Engineer: The target is a DUF6894 domain-containing protein: MLRYFFDIRDGTGLYPDEEGLEFPDQRSAEMEAARTLGELARDFAALDDRHDVAIEVRTEDGAVFKAAFIFETRHPRQ

The starting nanobody, numbered sequentially, is: QVQLQESGGGLVAAGGSLRLSCAASGNSIKGYSVGWYRQAPGKERELVASITNDGSTNYADSVKGRFTISRDNAKNTVYLAMASLKPEDTAVYYCAAYRWIVKSSPRPTITRIEYWGQGTQVTVSS

A model of the two together, with the target as the first chain:
């Protein structure tokens, strides 16, 4: 078991996870990050002011992986 | 819970300066990002400036070079220094604080927490 911290980054800042949660391996932490990002994206889609949001995952030994939801609206050529 | 109270608004001549304060109570603002927003009558509320929990800043193009956001975590307060004010800066100014929180048990969930102040009027006369 290793403790993984799920820091959140969006257009207004970085929000460190101060608690963390233990997982048996990195694959398990990746699956939870993906699930959590999906919930964030669904909730975020309901907001009027939508931006990119990322989960930046680390352990005590440093950064491990990042996962992001990119919300980009392309305006058609007029 | 965090309660936010803006102050420092008022009437000022064009070209003048004001300093707005956003005082937090109930809990520390240290872990929150804070933004100043403004809303003129009949218009949508817009972000003016923001400052992250680690001190990085961002500004709307319309205020760059004229406005400066800063924070003093020891005083639990965020400031907006406004210089070279224009009539188009006239609006109610609100501060808002927000953060993401991870709740670990029984599985990771991530929640956005957001608080708003009541607003302070800024009026810039021509």
């Amino acid at each position: 078991m290793l403790r993984y911290f799920f820091d959140i980054r969006d257009g207004t800042g970085l929000y460190p996870d101060e608690e963390g949660l233990e997982f048996p391996d990195q694959r398990s932490a990746e699956m939870e990050a993906a699930r959590t990002l999906g919930e964030l994206a669904r909730d975020f889609a309901a907001l009027d002011d939508r931006h990119d949001v990322a989960i930046e995952v680390r352990t005590e030994d440093g950064a491990v992986f990042k996962a992001a939801f990119i919300f980009e609206t392309r305006h058609p050529r007029q | 819970q965090v309660q936010l109270q803006e102050s420092g608004g008022g009437l000022v001549a064009a070209g003048g300066s004001l300093r707005l304060s956003c005082a937090a109570s109930g809990n520390s603002i240290k872990g929150y990002s804070v933004g100043w927003y403004r809303q003129a009558p009949g218009k949508e509320r817009e972000l003016v400036a923001s400052i992250t929990n680690d001190g990085s800043t961002n500004y709307a193009d319309s205020v760059k070079g004229r406005f400066t956001i800063s924070r003093d975590n020891a005083k639990n307060t965020v400031y907006l220094a406004m210089a070279s004010l224009k009539p188009e800066d006239t609006a109610v100014y609100y501060c808002a604080a927000y953060r993401w929180i991870v709740k670990s048990s029984p599985r990771p969930t991530i929640t956005r927490i957001e608080y708003w102040g009541q607003g302070t009027q800024v009026t810039v006369s021509s």

Analyst: All structures and outcomes here come from comparing computer-predicted interfaces, not from measurement.

Engineer: The first design combines N53K and S104F. Binder N53 in CDR2 hydrogen-bonds to the backbone of target L14, and S104 in CDR3 rests against target L21.

Analyst: It is predicted to bind far more weakly than the start. No reliable pose emerges; either larger side chain might crowd the interface.

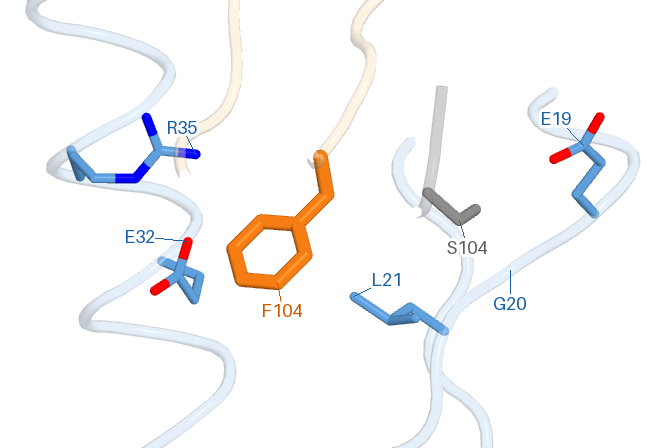
S104F overlaid on the earlier pose near E19, G20 and L21, with the old side chain gray, the new orange and target residues blue. Throughout, dashed lines are the polar contacts of just the one model drawn; only those that persist from model to model count as bonds in the text.

Engineer: What about R107S? This CDR3 arginine forms a salt bridge with target E32 and lies against the like-charged R35.

Analyst: The modelled interface deteriorates. Serine makes no lasting contact, the pose shifts, and hydrogen bonds to target T12 and L14 disappear. Arginine probably anchors the loop.

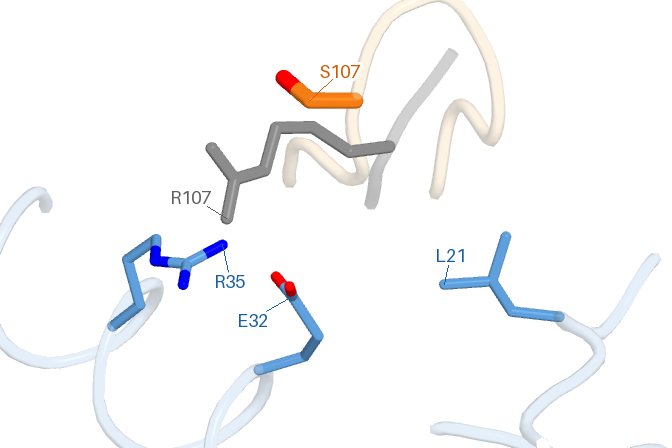
R107S with target L21, E32 and R35.

Engineer: Suppose R107S comes with I110L, where the CDR3 isoleucine touches target I8, T36, L40 and I55?

Analyst: Predicted binding is much weaker, with no dependable pose. R107S alone costs less, so leucine's different branching may fit poorly here.

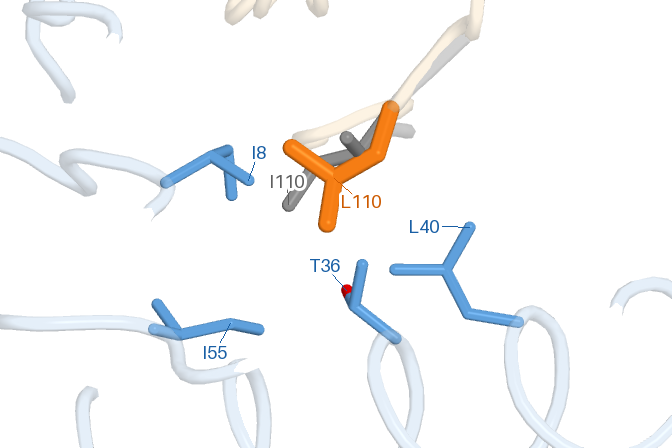
I110L with target I8, T36, L40 and I55.

Engineer: And I110A alone, shortening that same side chain?

Analyst: The modelled interface improves, making this the running best. Alanine keeps target I8 and L40, while binder S105 gains a backbone hydrogen bond to target E19 and V102 loses target F6. Less bulk may let the loop settle.

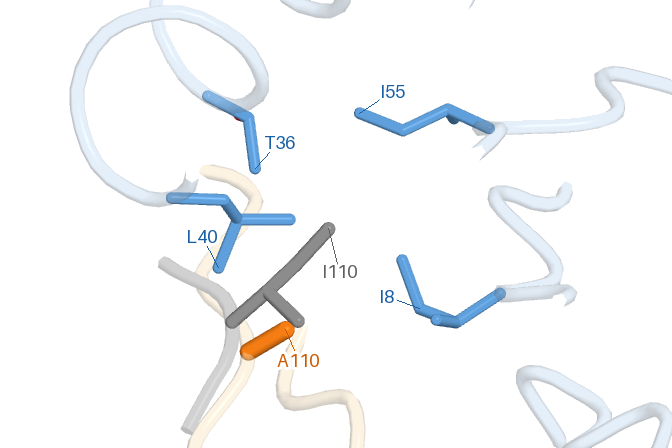
I110A with target I8, T36, L40 and I55.

Engineer: Next come R99P, K103T and S105L in CDR3. R99 leans on target Y15, K103 grazes target E19, and S105 makes that backbone bond.

Analyst: The modelled interface deteriorates sharply, and no convincing pose remains. Proline could distort the loop, but the three effects cannot be separated.

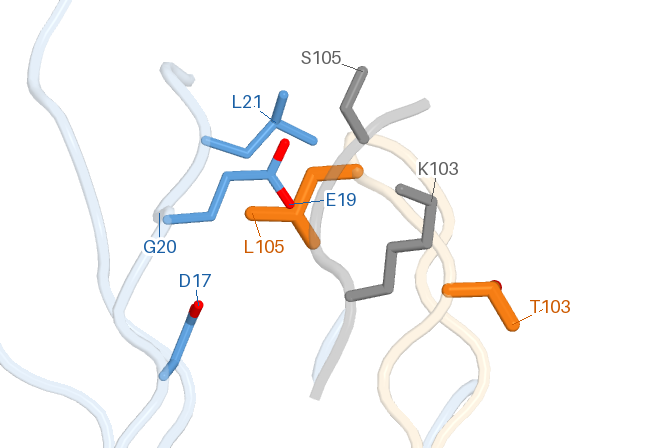
S105L and K103T overlaid on the earlier pose near target D17, E19, G20 and L21.

Engineer: How about S33A with Y98E? S33 in CDR1 hydrogen-bonds to target Y15 and the T12 backbone; Y98 in CDR3 touches T12.

Analyst: This design is predicted to bind more tightly and becomes the running best. Both new residues touch T12, and binder N53 gains a backbone-to-backbone hydrogen bond with it. Smaller side chains may let that target loop approach, though neither replacement is isolated.

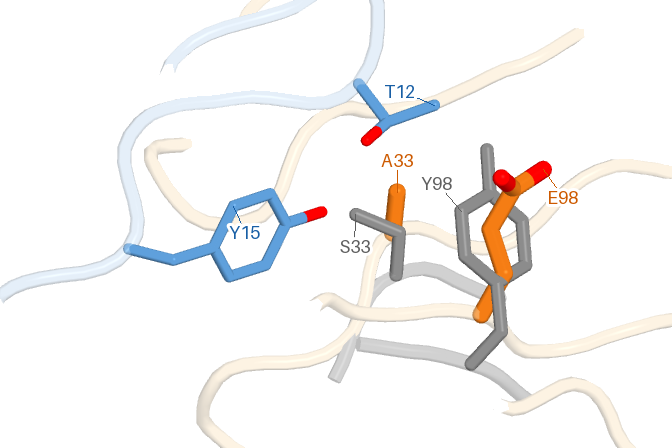
Y98E and S33A with target T12 and Y15.

Engineer: What does W100D do? The CDR3 tryptophan contacts target I8, Y15, L40 and F44 and hydrogen-bonds to D10.

Analyst: Predicted binding weakens greatly, leaving no trustworthy pose. Aspartate presumably cannot cover this hydrophobic patch, and it brings negative charge near target D10.

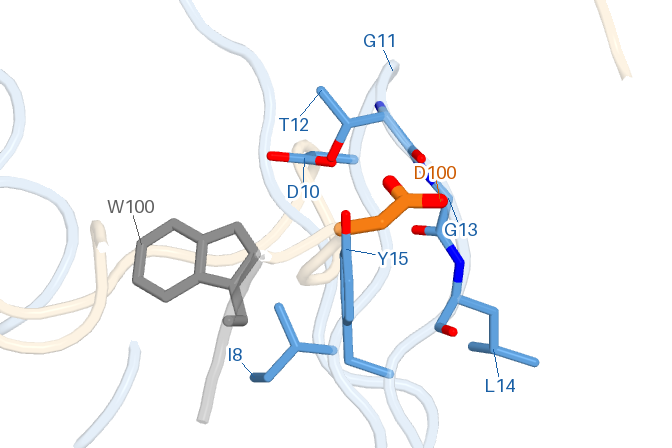
W100D overlaid on the earlier pose near target I8, D10 and Y15.

Engineer: Now T52S, W100F and P108L. T52 in CDR2 touches target T12, and W100 covers that patch. P108 in CDR3 meets target F6, L21 and E32, with backbone hydrogen bonds to R35 and T36.

Analyst: The modelled interface deteriorates badly. The pose shifts, binder S52 and F100 hold no stable contacts, and L108 ends up against target F44. No single replacement can be blamed.

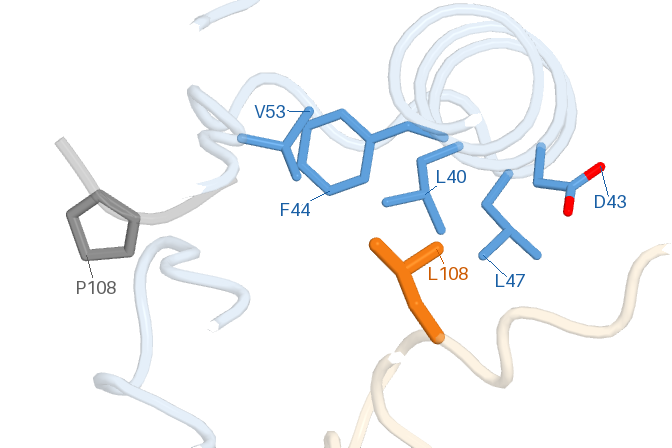
P108L with the old binder overlaid on the new pose, near target L40, D43 and F44.

Engineer: What about R107I, replacing the arginine that pairs with target E32 and lies along R35?

Analyst: It is predicted to bind more weakly. Isoleucine still touches R35 but has no salt bridge. Together with the serine result, that suggests the charge matters.

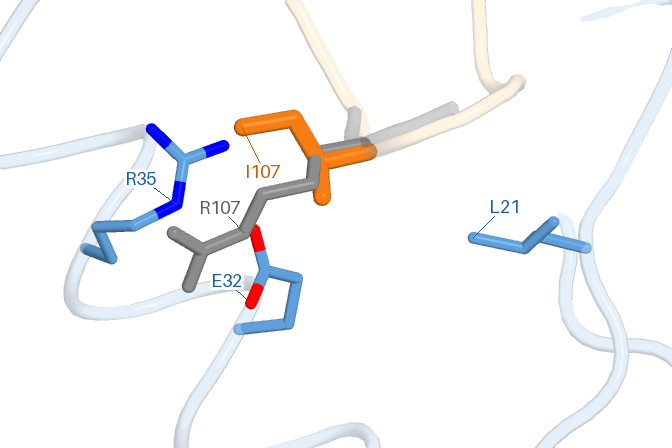
R107I with target L21, E32 and R35.

Engineer: Consider G31Y, P108L and A110P. G31 in CDR1 brushes target Y15, P108 sits between the target's strands and helix, and A110 touches target I8.

Analyst: The modelled interface deteriorates severely, with no credible pose. Losing glycine or moving a proline could strain the loops, but the cause is unresolved.

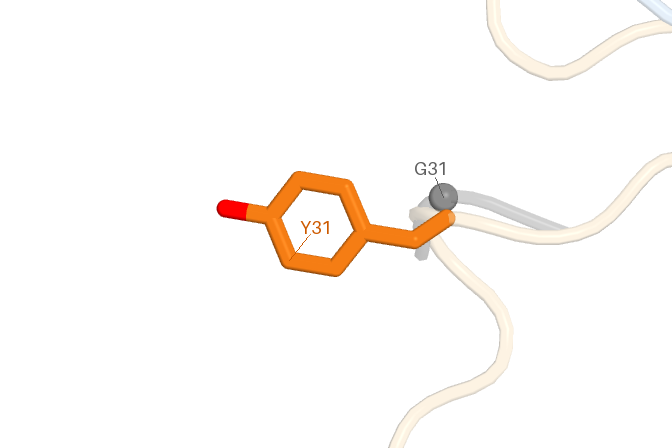
G31Y overlaid on the earlier pose, with no target residue close enough to draw.

Engineer: And D54E with W100F and P108L? D54 in CDR2 has no regular partner, W100 covers the hydrophobic patch, and P108 meets target F6, L21 and E32.

Analyst: Tighter binding is predicted, so this becomes the running best. Binder E54 forms a salt bridge with target R9, as does binder R112 with target D49. F100 touches target I8, D10 and Y15, and L108 touches F6, E32 and T36. The same two CDR3 replacements fared poorly with T52S, so glutamate's longer reach, keeping T52, or both probably matter.

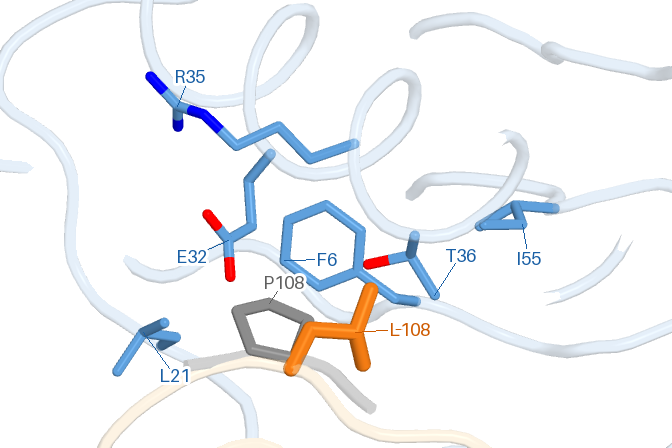
P108L with target F6, L21, E32, R35, T36 and I55.

Engineer: Next are N53T, S104T and P106E. N53 bonds to the backbones of target T12 and L14 and touches Y15. S104 hydrogen-bonds to target D17, E19 and G20, while P106 skims target L21.

Analyst: The modelled interface improves, and all three carry forward in the running best. T53 keeps its bonds and adds target G13, T104 adds a bond to E19, and E106 still only skims L21. Binder L108 also reaches target I55. Threonine plausibly combines hydrogen bonding with extra packing, though the credit cannot be divided.

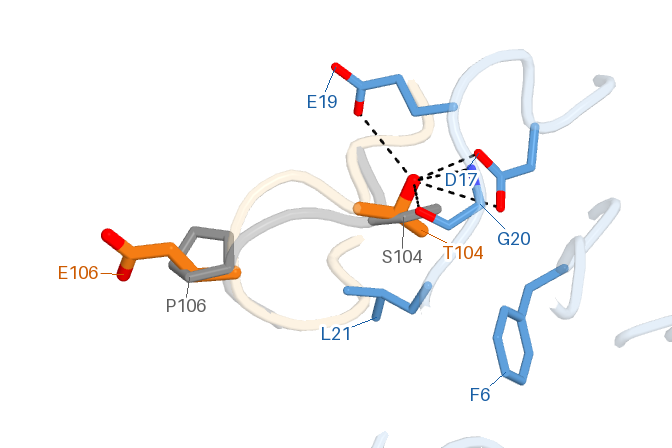
S104T and P106E with target D17, E19, G20 and L21.

Engineer: What if T53S and T104I replace those threonines, one against target T12 through Y15, the other bonded to D17, E19 and G20?

Analyst: That design is predicted to bind much more weakly. S53 keeps its bonds but loses G13. I104 only packs, and binder S105 loses its bond to E19. The missing hydroxyl at 104 is the likelier cause.

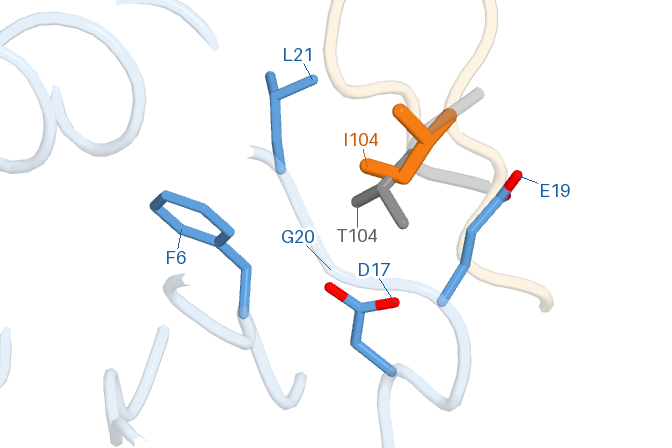
T104I with target D17, E19, G20 and L21.

Engineer: And F100W? The phenylalanine now touches target I8, D10, Y15 and F44.

Analyst: The modelled interface is essentially unchanged, so the running best keeps phenylalanine. Tryptophan regains target L40 and the hydrogen bond to D10, yet either aromatic ring seems sufficient.

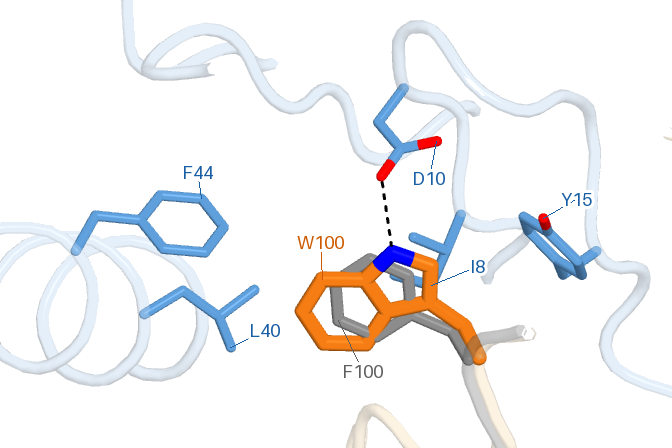
F100W with target I8, D10, Y15, L40 and F44.

Engineer: How does A33R with F100L fare? A33 touches target T12, and F100 covers the same patch.

Analyst: Predicted binding falls steeply. R33 forms a salt bridge with target D49, but L100 loses target I8 and D10, and binder A110 also loses I8. Leucine may underfill the patch, or arginine may crowd T12.

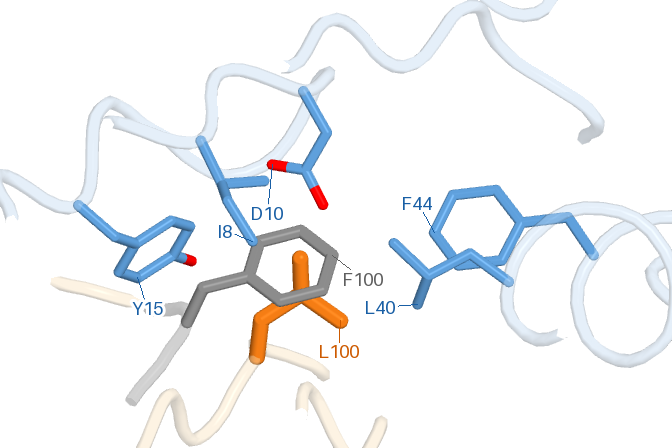
F100L with target I8, D10, Y15, L40 and F44.

Engineer: What about T52N and T104V? T52 rests on target T12, and T104 bonds to target D17, E19 and G20.

Analyst: The modelled interface deteriorates greatly. N52 touches T12 and G13, while V104 keeps the packing but loses the hydrogen bonds, and binder S105 loses its own. Valine is shaped like threonine, which again implicates the hydroxyl, although T52N may contribute.

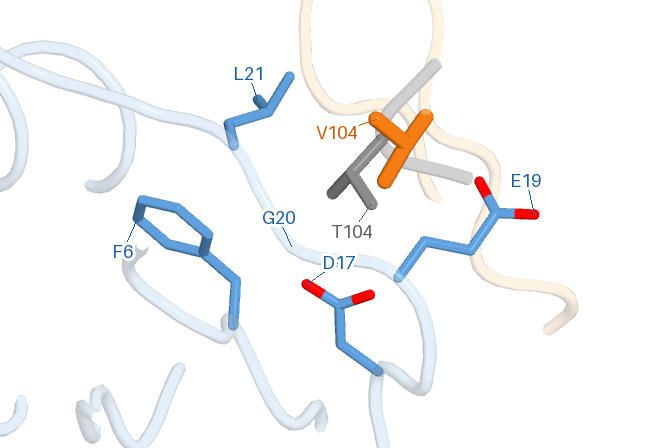
T104V with target D17, E19, G20 and L21.

Engineer: Which design is best overall?

Analyst: The one carrying S33A, N53T, D54E, Y98E, W100F, S104T, P106E, P108L and I110A. Its modelled interface is confident, and it is predicted to bind far more tightly than the start: QVQLQESGGGLVAAGGSLRLSCAASGNSIKGYAVGWYRQAPGKERELVASITTEGSTNYADSVKGRFTISRDNAKNTVYLAMASLKPEDTAVYYCAAERFIVKTSERLTATRIEYWGQGTQVTVSS

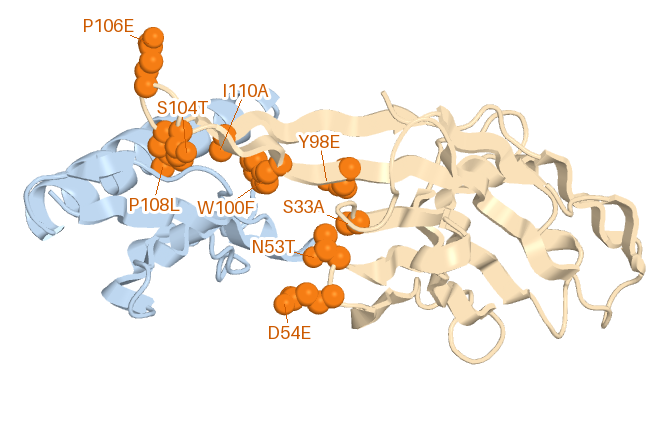
The final complex, target pale blue and binder pale orange, with side chains that differ from the start as orange spheres.

Engineer: So what does this target want from a binder?

Analyst: The predictions favor an aromatic ring at binder 100 against target I8, Y15 and F44, with small alanine at 110. They favor arginine at 107 near the helix's acidic E32 or, in the final design, E39. Leucine at 108 suits target F6, T36 and I55, depending on the accompanying replacements.

With less certainty, since these changed in groups, they favor a hydroxyl at binder 104 for target D17 through G20, compact residues at 33, 52 and 53 around target T12, and glutamate at 54 facing target R9. They argue against aspartate at 100, removing the charge at 107 and, more tentatively, leucine at 100 or 110 and purely hydrophobic side chains at 104.